Researcher: The starting design is a 65-residue minibinder against ribosome-binding factor A from Verrucomicrobiota.

The target sequence is: MTTRAIRVSEVIRRELSWCFQREVELEGLVLTISAVETSADLKEASIFVSLFDASIPEENLLMILNRHRNEWQKWIGKRLQSKFTPRLTFKIDNSLDRGDRVLRLIEELDKETNTDS

The binder sequence is: SPFERRRRLLLRLYRRFLRYLRRLIGVGDDVDEDEVIARATAQSEEARKLQKFFANALYDMELAQ

Modelled complex:
């Protein structure tokens, strides 16, 4: 990415992190932004979102994010020193598809041994 | 507040993850957290991926304050 695209990506990540943490529809979900990739012409940005566990289907998460896309683009646009606001595209990062399983197995082992007290 | 509830949930899961890492490498609470993370992520790809997730999630939480 170019220096300008990197700076725009940093603003987008910061502002979307703020929006995500305050969005009621995302309450109870453990998710993070794993990457923001802004095009060299600054007109498009891909937002990769990682979900800790499979508490909702990926399609449902994307529906929630897309429902707020225009609102969040306006929010970001006010905070960029750019003539254009990049069009946001939300994508799911599936790299953790086994992560919550390991932690669940630990919980089950603790439960079976009665080590909780 | 919704933000504080999300923060508490993330921290609770992170503490559980750290306990998992200690079990993975067979150490107790007397070993420094940074050393536990370094040793566990060096030997387990799953531990490495989870650490990356929690590092990003904690960073996002800081940005949102």
């Amino acid at each position: 990415m170019t220096t300008r695209a990197i700076r725009v990506s940093e603003v987008i990540r910061r502002e979307l992190s703020w929006c995500f943490q305050r969005e009621v529809e995302l309450e109870g979900l453990v998710l993070t932004i794993s990457a923001v990739e802004t095009s060299a012409d600054l007109k498009e940005a891909s937002i990769f979102v990682s979900l800790f566990d499979a508490s909702i289907p990926e399609e449902n998460l994307l529906m929630i994010l897309n429902r707020h896309r225009n609102e969040w683009q306006k929010w970001i646009g006010k905070r960029l020193q750019s003539k254009f606001t990049p069009r946001l595209t939300f994508k799911i990062d599936n790299s953790l598809d086994r992560g919550d399983r390991v932690l669940r197995l630990i919980e089950e082992l603790d439960k079976e041994t009665n080590t909780d007290s | 507040s919704p933000f504080e509830r999300r923060r508490r949930l993330l921290l609770r899961l992170y503490r559980r993850f750290l306990r998992y890492l200690r079990r993975l490498i067979g150490v107790g609470d007397d070993v420094d957290e940074d050393e536990v993370i370094a040793r566990a992520t060096a030997q387990s790809e799953e531990a490495r991926k989870l650490q990356k997730f929690f590092a990003n999630a904690l960073y996002d939480m800081e940005l949102a304050q």

How does it sit?

Modeller: Every structure and binding outcome here is a computer prediction, not a measurement. The binder uses helices 1 and 3. Its L9, L13, L50, F53 and F54 cover a largely hydrophobic patch around target V30 and F52. Binder residues 56, 57 and 60 hydrogen-bond to target T32, while F3, R6, M61 and A64 surround target Q21. On another flank, binder R16, Y20, R23 and E46 meet the target helix running from V102 to D110.

Researcher: Taking the best design so far as the parent, does the first replacement, E46D, sacrifice binding strength?

Modeller: No, predicted strength is preserved. In helix 3, E46 rests against target V102, whereas the shorter aspartate makes no steady contact. That touch apparently contributes little. The parent stays.

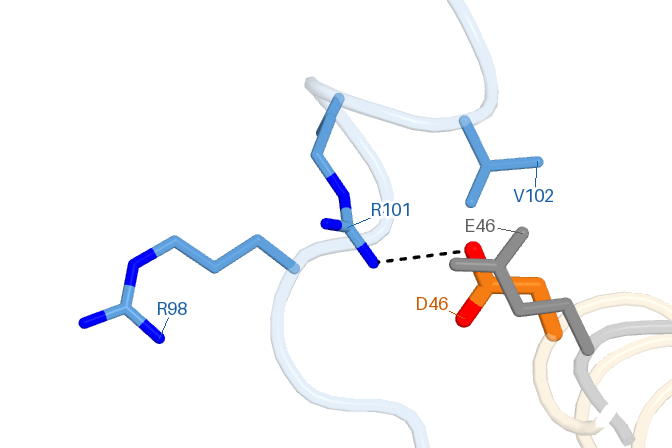
E46D near target R98, R101 and V102, with the old side chain gray, the new one orange and target residues blue. Only one of the repeated predictions is pictured each time, with dashes for its possible hydrogen bonds; some don't hold up in repeat predictions, and the text doesn't count them.

Researcher: Does R16K impair binding?

Modeller: No, modelled binding is left intact. R16, in helix 1, forms a salt bridge with target E107. Lysine keeps the positive charge but only grazes target I106 and D110, so this particular bridge seems dispensable. The parent keeps arginine.

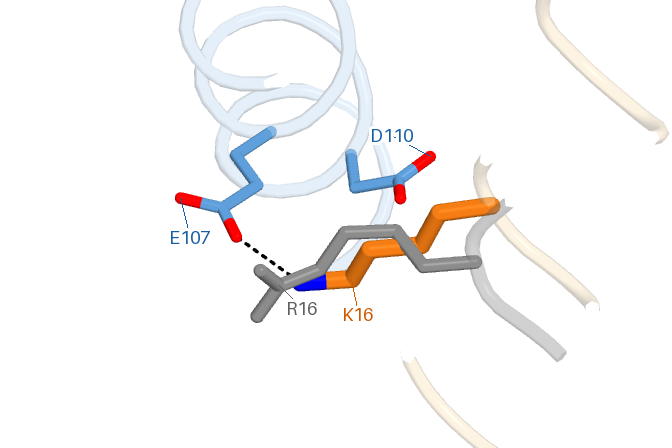
R16K with target E107 and D110.

Researcher: Would the D60E variant bind more weakly than the parent, or more strongly?

Modeller: Probably neither; the predictions are roughly equal. Both acids, late in helix 3, pair with target R13 and hydrogen-bond to target T32 and the I33 backbone. The longer glutamate adds packing on T32 and I33 but gives up a hydrogen bond to target S17, and binder N56 and A57 lose their backbone bonds to T32. Gains and losses may cancel. D60 stays.

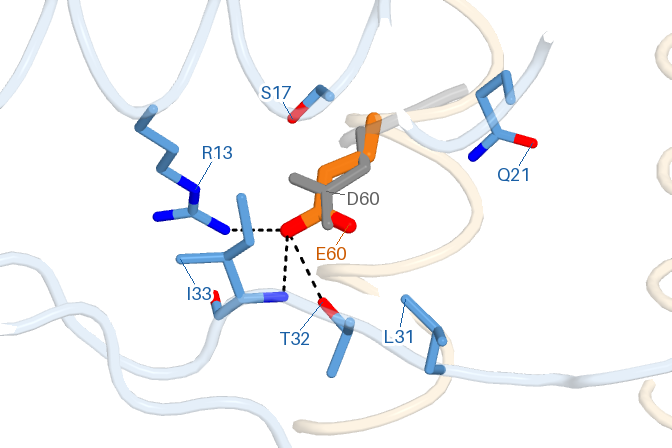
D60E among target R13, S17, T32 and I33.

Researcher: Does P2Y hurt or help?

Modeller: Neither, by the prediction. At the start of helix 1, proline merely brushes target Q21 and E27. Tyrosine lies against target V24 and E27, but the extra contact brings no clear benefit and is not retained.

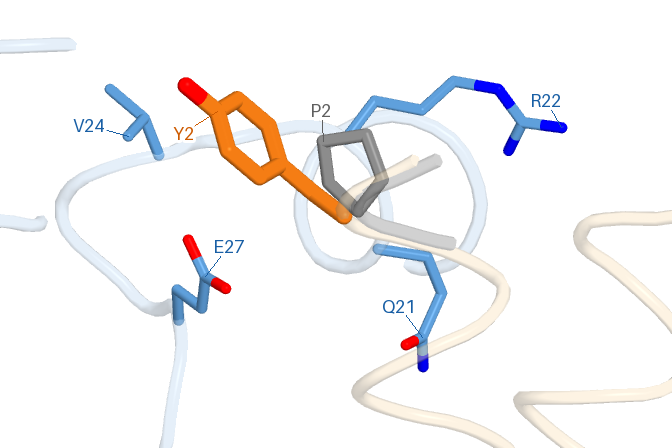
P2Y with target Q21, V24 and E27.

Researcher: Is it fair to say that Y20N+A57L outperforms the parent?

Modeller: No, it is predicted to underperform. In helix 1, Y20 covers target V102 and I106, whereas the small, polar asparagine scarcely reaches target E107. In helix 3, L57 leans on target V30 and lacks alanine's backbone bond to target T32. Binder L10 gains contact with V30, but F53 leaves target L31 and M61 leaves target Q21. Either replacement could be responsible, and both are dropped.

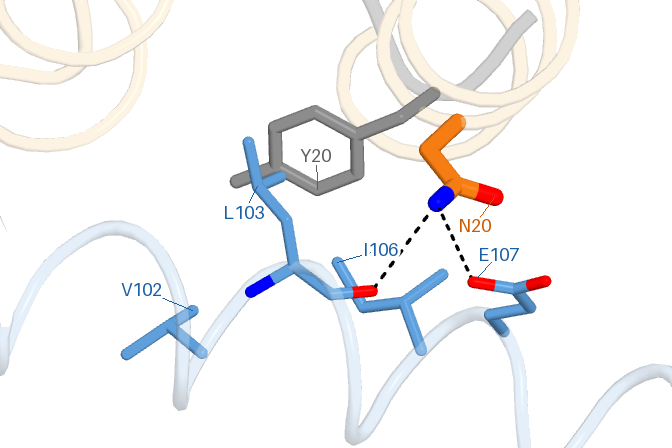
Y20N facing target V102, I106 and E107.

Researcher: Does A57L alone sacrifice strength?

Modeller: Yes, predicted strength falls. This time leucine keeps the backbone bond to target T32 and presses on both V30 and T32. Among other shifts, binder L10 replaces L9 on target V30, and F53 again loses target L31. I infer that a bulky side chain crowds this snug spot against the strand. A57 stays, and since its replacement is costly alone, the separate effect of Y20N remains unknown.

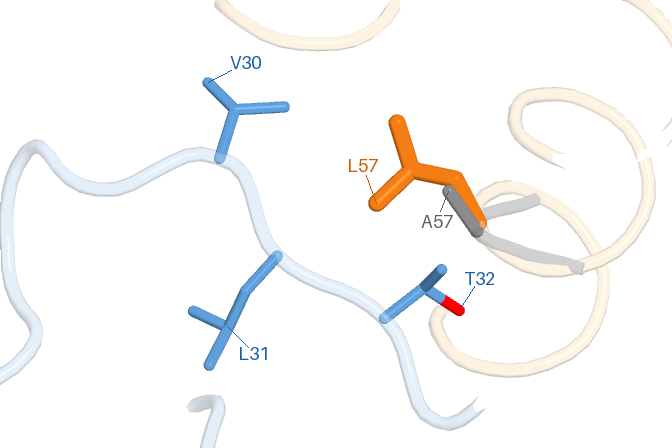
A57L against target V30, L31 and T32.

Researcher: Does F3Q impair binding?

Modeller: Yes, modelled binding is impaired. F3, early in helix 1, lies on target Q21, and glutamine touches both Q21 and R22. Farther away, binder R16 and R23 gain salt bridges, while Y20 loses target V102. The contacts do not clearly explain the decline, though a flat aromatic ring may cover Q21 better than a flexible polar chain. F3 stays.

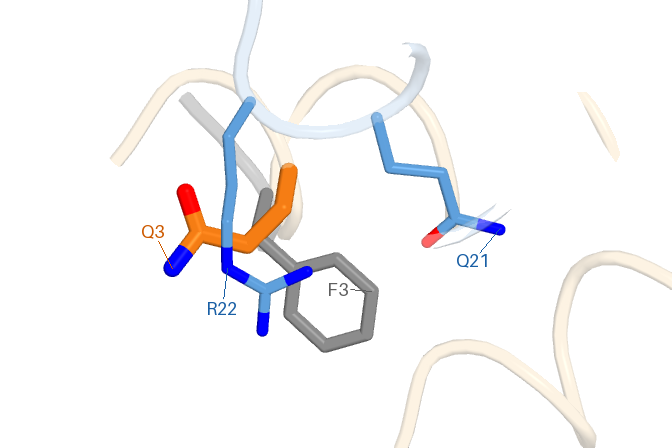
F3Q beside target Q21 and R22.

Researcher: Would E46K bind more weakly or more strongly?

Modeller: About equally, the model suggests. Lysine touches target V102 as glutamate does, and binder R16 switches its salt bridge from target E107 to D110. Even reversing the charge at position 46 makes little difference, so the parent is unchanged.

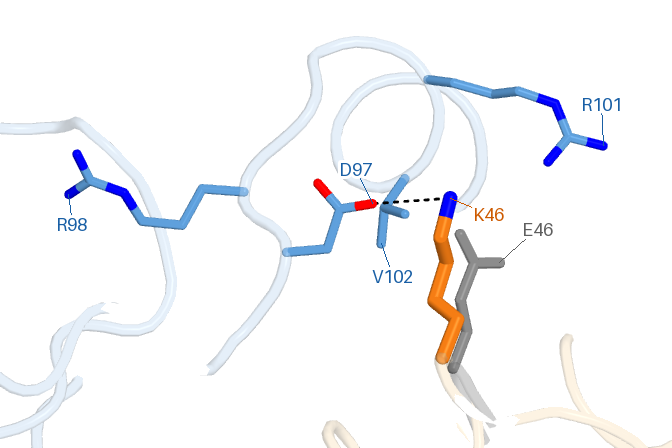
E46K near target D97, R98, R101 and V102.

Researcher: Does L13F+A64G hurt or help?

Modeller: It hurts predicted binding. In helix 1, F13 meets target V30 and F52 just as leucine does. At the end of helix 3, G64 keeps the backbone bond to target R22 but loses alanine's packing on target Q21, and binder M61 also leaves Q21. Glycine could uncover that spot and loosen the helix, but the two effects cannot be separated. Neither replacement is kept.

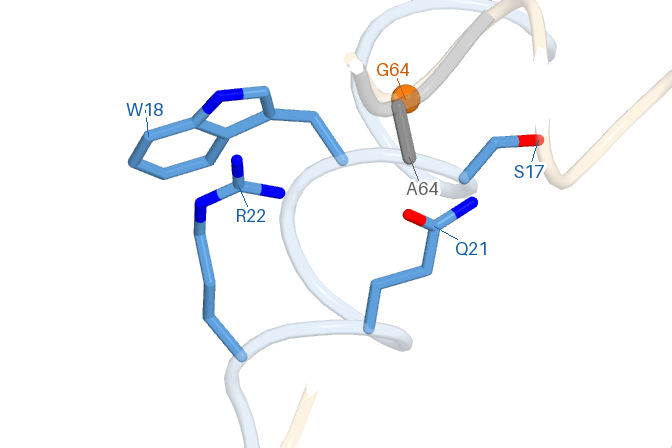
A64G with target S17, W18, Q21 and R22.

Researcher: Does E46P outperform the parent?

Modeller: No, computed performance is on par. Proline hardly reaches target V102, while binder F17 picks up target I106 and binder R16 moves from target E107 to D110. Proline often disrupts helices, but it may be tolerated this early in helix 3. E46 remains.

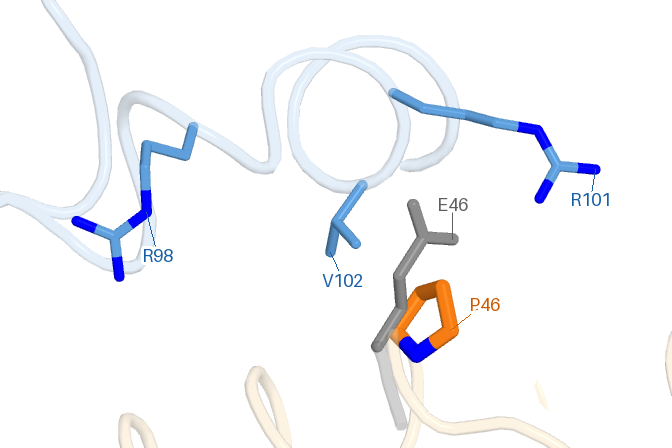
E46P near target R98, R101 and V102.

Researcher: Does M61F sacrifice strength?

Modeller: No, predicted strength improves greatly. Both side chains lie against target Q21 from helix 3, but phenylalanine offers a broad, rigid face. Helix 1 also engages more: binder P2 meets target R22, F3 forms a backbone-to-backbone hydrogen bond with Q21, and R5 packs along target E27. The ring plausibly seats this whole end of the binder more firmly. This variant becomes the parent.

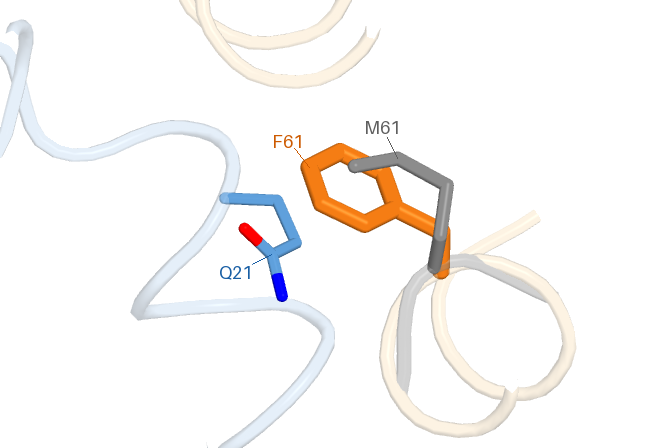
M61F against target Q21.

Researcher: Does E46Q impair binding?

Modeller: No, it is expected to stay intact. In the current parent, E46 only skims target R98 and V102. Neutral glutamine settles on V102 without a clear gain, again suggesting an undemanding position. It is not carried forward.

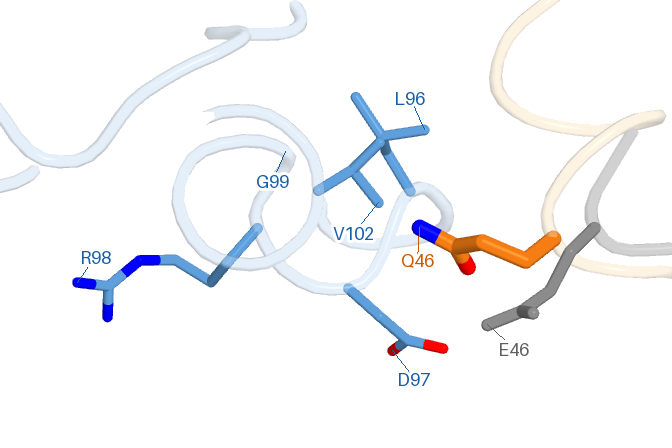
E46Q with target L96, R98 and V102.

Researcher: Would N56S bind more weakly or more strongly?

Modeller: More strongly, according to the prediction. In helix 3, N56 packs on target T32 and bonds through its backbone to target R13 and T32. Serine keeps all that and adds side-chain hydrogen bonds to R13, T32 and the target I33 backbone. Its short reach seems to place the hydroxyl well among these polar groups. S56 joins F61 in the parent.

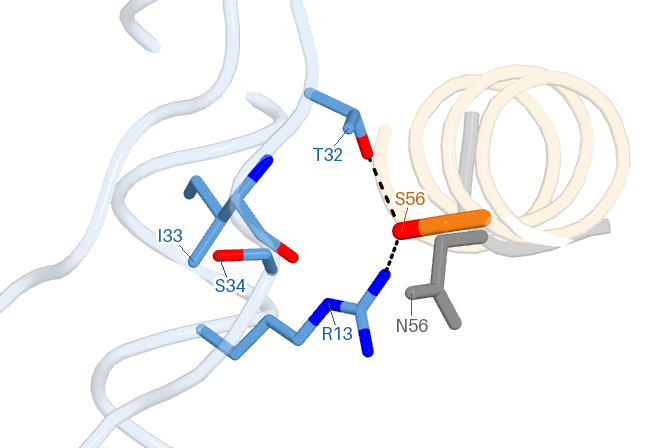
N56S among target R13, T32, I33 and S34.

Researcher: Does F3Y+R6K hurt or help?

Modeller: Neither, in the model. Both sit in helix 1. Y3 preserves phenylalanine's packing on target Q21 and R22 and its backbone bond to Q21, consistent with a ring suiting this position. K6 still bonds to the backbone of target L26 and L29, but loses arginine's hydrogen bonds to Q21 and the target F20 backbone. The pair is tolerated but not adopted.

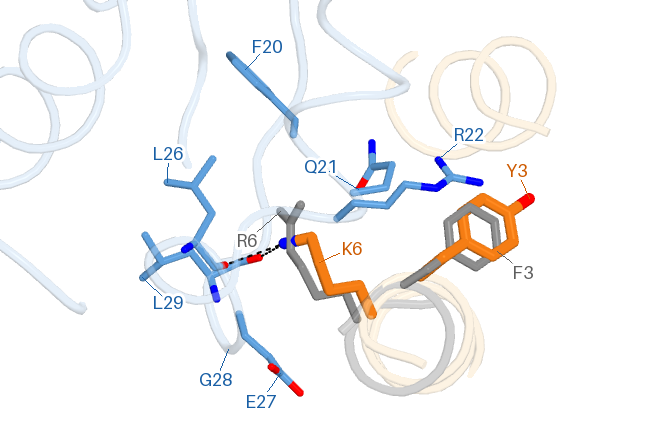
F3Y+R6K with target F20, Q21, R22, L26 and L29.

Researcher: Does S56E outperform the parent?

Modeller: No, it is predicted to do far worse. Glutamate keeps only the packing and backbone bond with target T32, losing serine's side-chain hydrogen bonds and the backbone bond to target R13. An acid near arginine might look attractive, but no salt bridge forms. It is probably too long here, and its charge lies close to binder D60. S56 stays.

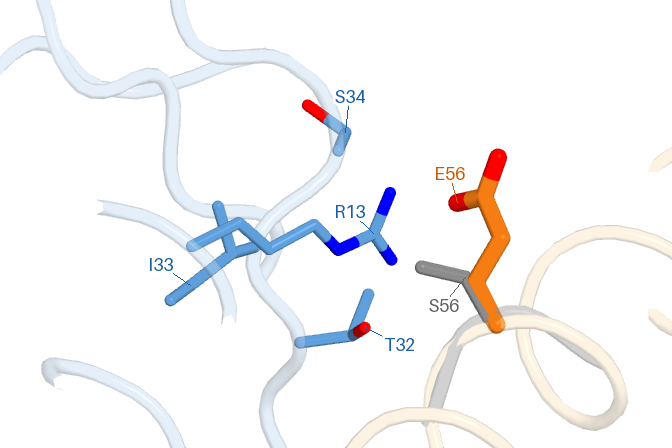
S56E beside target R13, T32, I33 and S34.

Researcher: Does P2I+L13W sacrifice strength?

Modeller: No, computed strength improves. Proline touches only target R22, while I2 spreads over R22, E23 and V24. W13 gives up leucine's contact with target V30, keeps F52 and extends to target I106 and E107, spanning strand-side and helix surfaces. Binder Y20 also regains I106, though D60 packs less on target T32. Broader nonpolar coverage may explain the gain, but neither replacement can be credited alone. Both enter the parent.

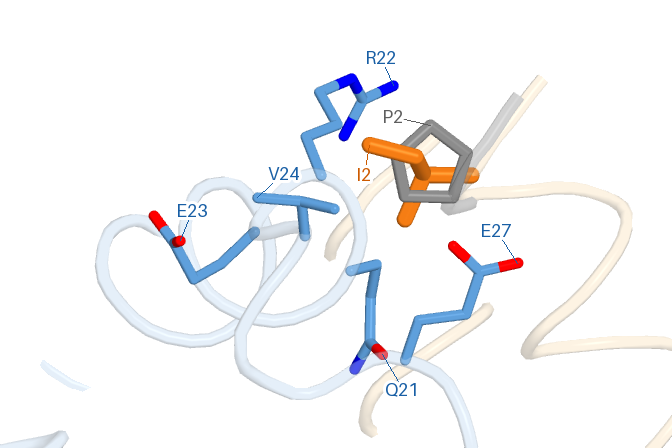
P2I with target R22, E23 and V24.

Researcher: Does L63M impair binding?

Modeller: No, predicted binding holds. Near the end of helix 3, leucine lies along target R13 and R14, while methionine touches only R14. Binder E46 gains a salt bridge to target R101, and D60 a hydrogen bond to target S17, with no clear net benefit. L63 stays.

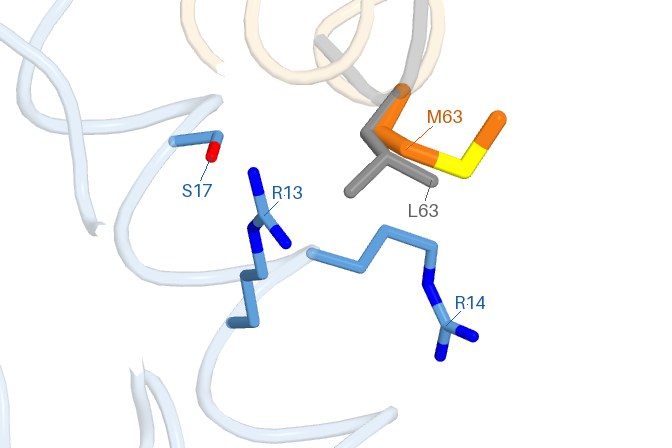
L63M beside target R13, R14 and S17.

Researcher: Which design is best overall?

Modeller: The one carrying P2I+L13W+N56S+M61F. It is predicted to bind far better than the start, with a confidently modelled interface.

Its sequence is: SIFERRRRLLLRWYRRFLRYLRRLIGVGDDVDEDEVIARATAQSEEARKLQKFFASALYDFELAQ

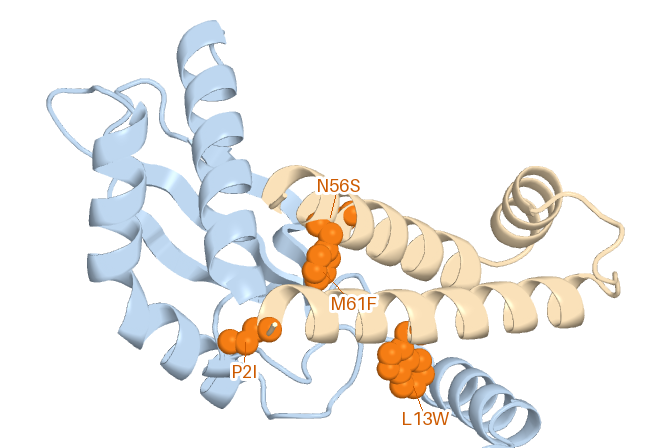
The final complex, with the target pale blue, the binder pale orange and side chains that differ from the start as orange spheres.

Researcher: What does this target want from a binder?

Modeller: The predictions favor aromatic rings at binder positions 3 and 61, against target Q21, with a basic residue at 6 bonding to the nearby target backbone. Around target R13, T32 and I33, they favor a small hydroxyl at 56, alanine at 57 and an acid at 60. Binder L9, L50, F53 and F54 cover the hydrophobic patch around target V30 and F52, although they are never varied. Isoleucine at 2 and tryptophan at 13 are favored as a pair.

Position 46 accepts every replacement tried, and conservative changes at 16 and 63 matter little. The predictions argue against glutamate at 56, leucine at 57, glutamine at 3 and the combination L13F+A64G.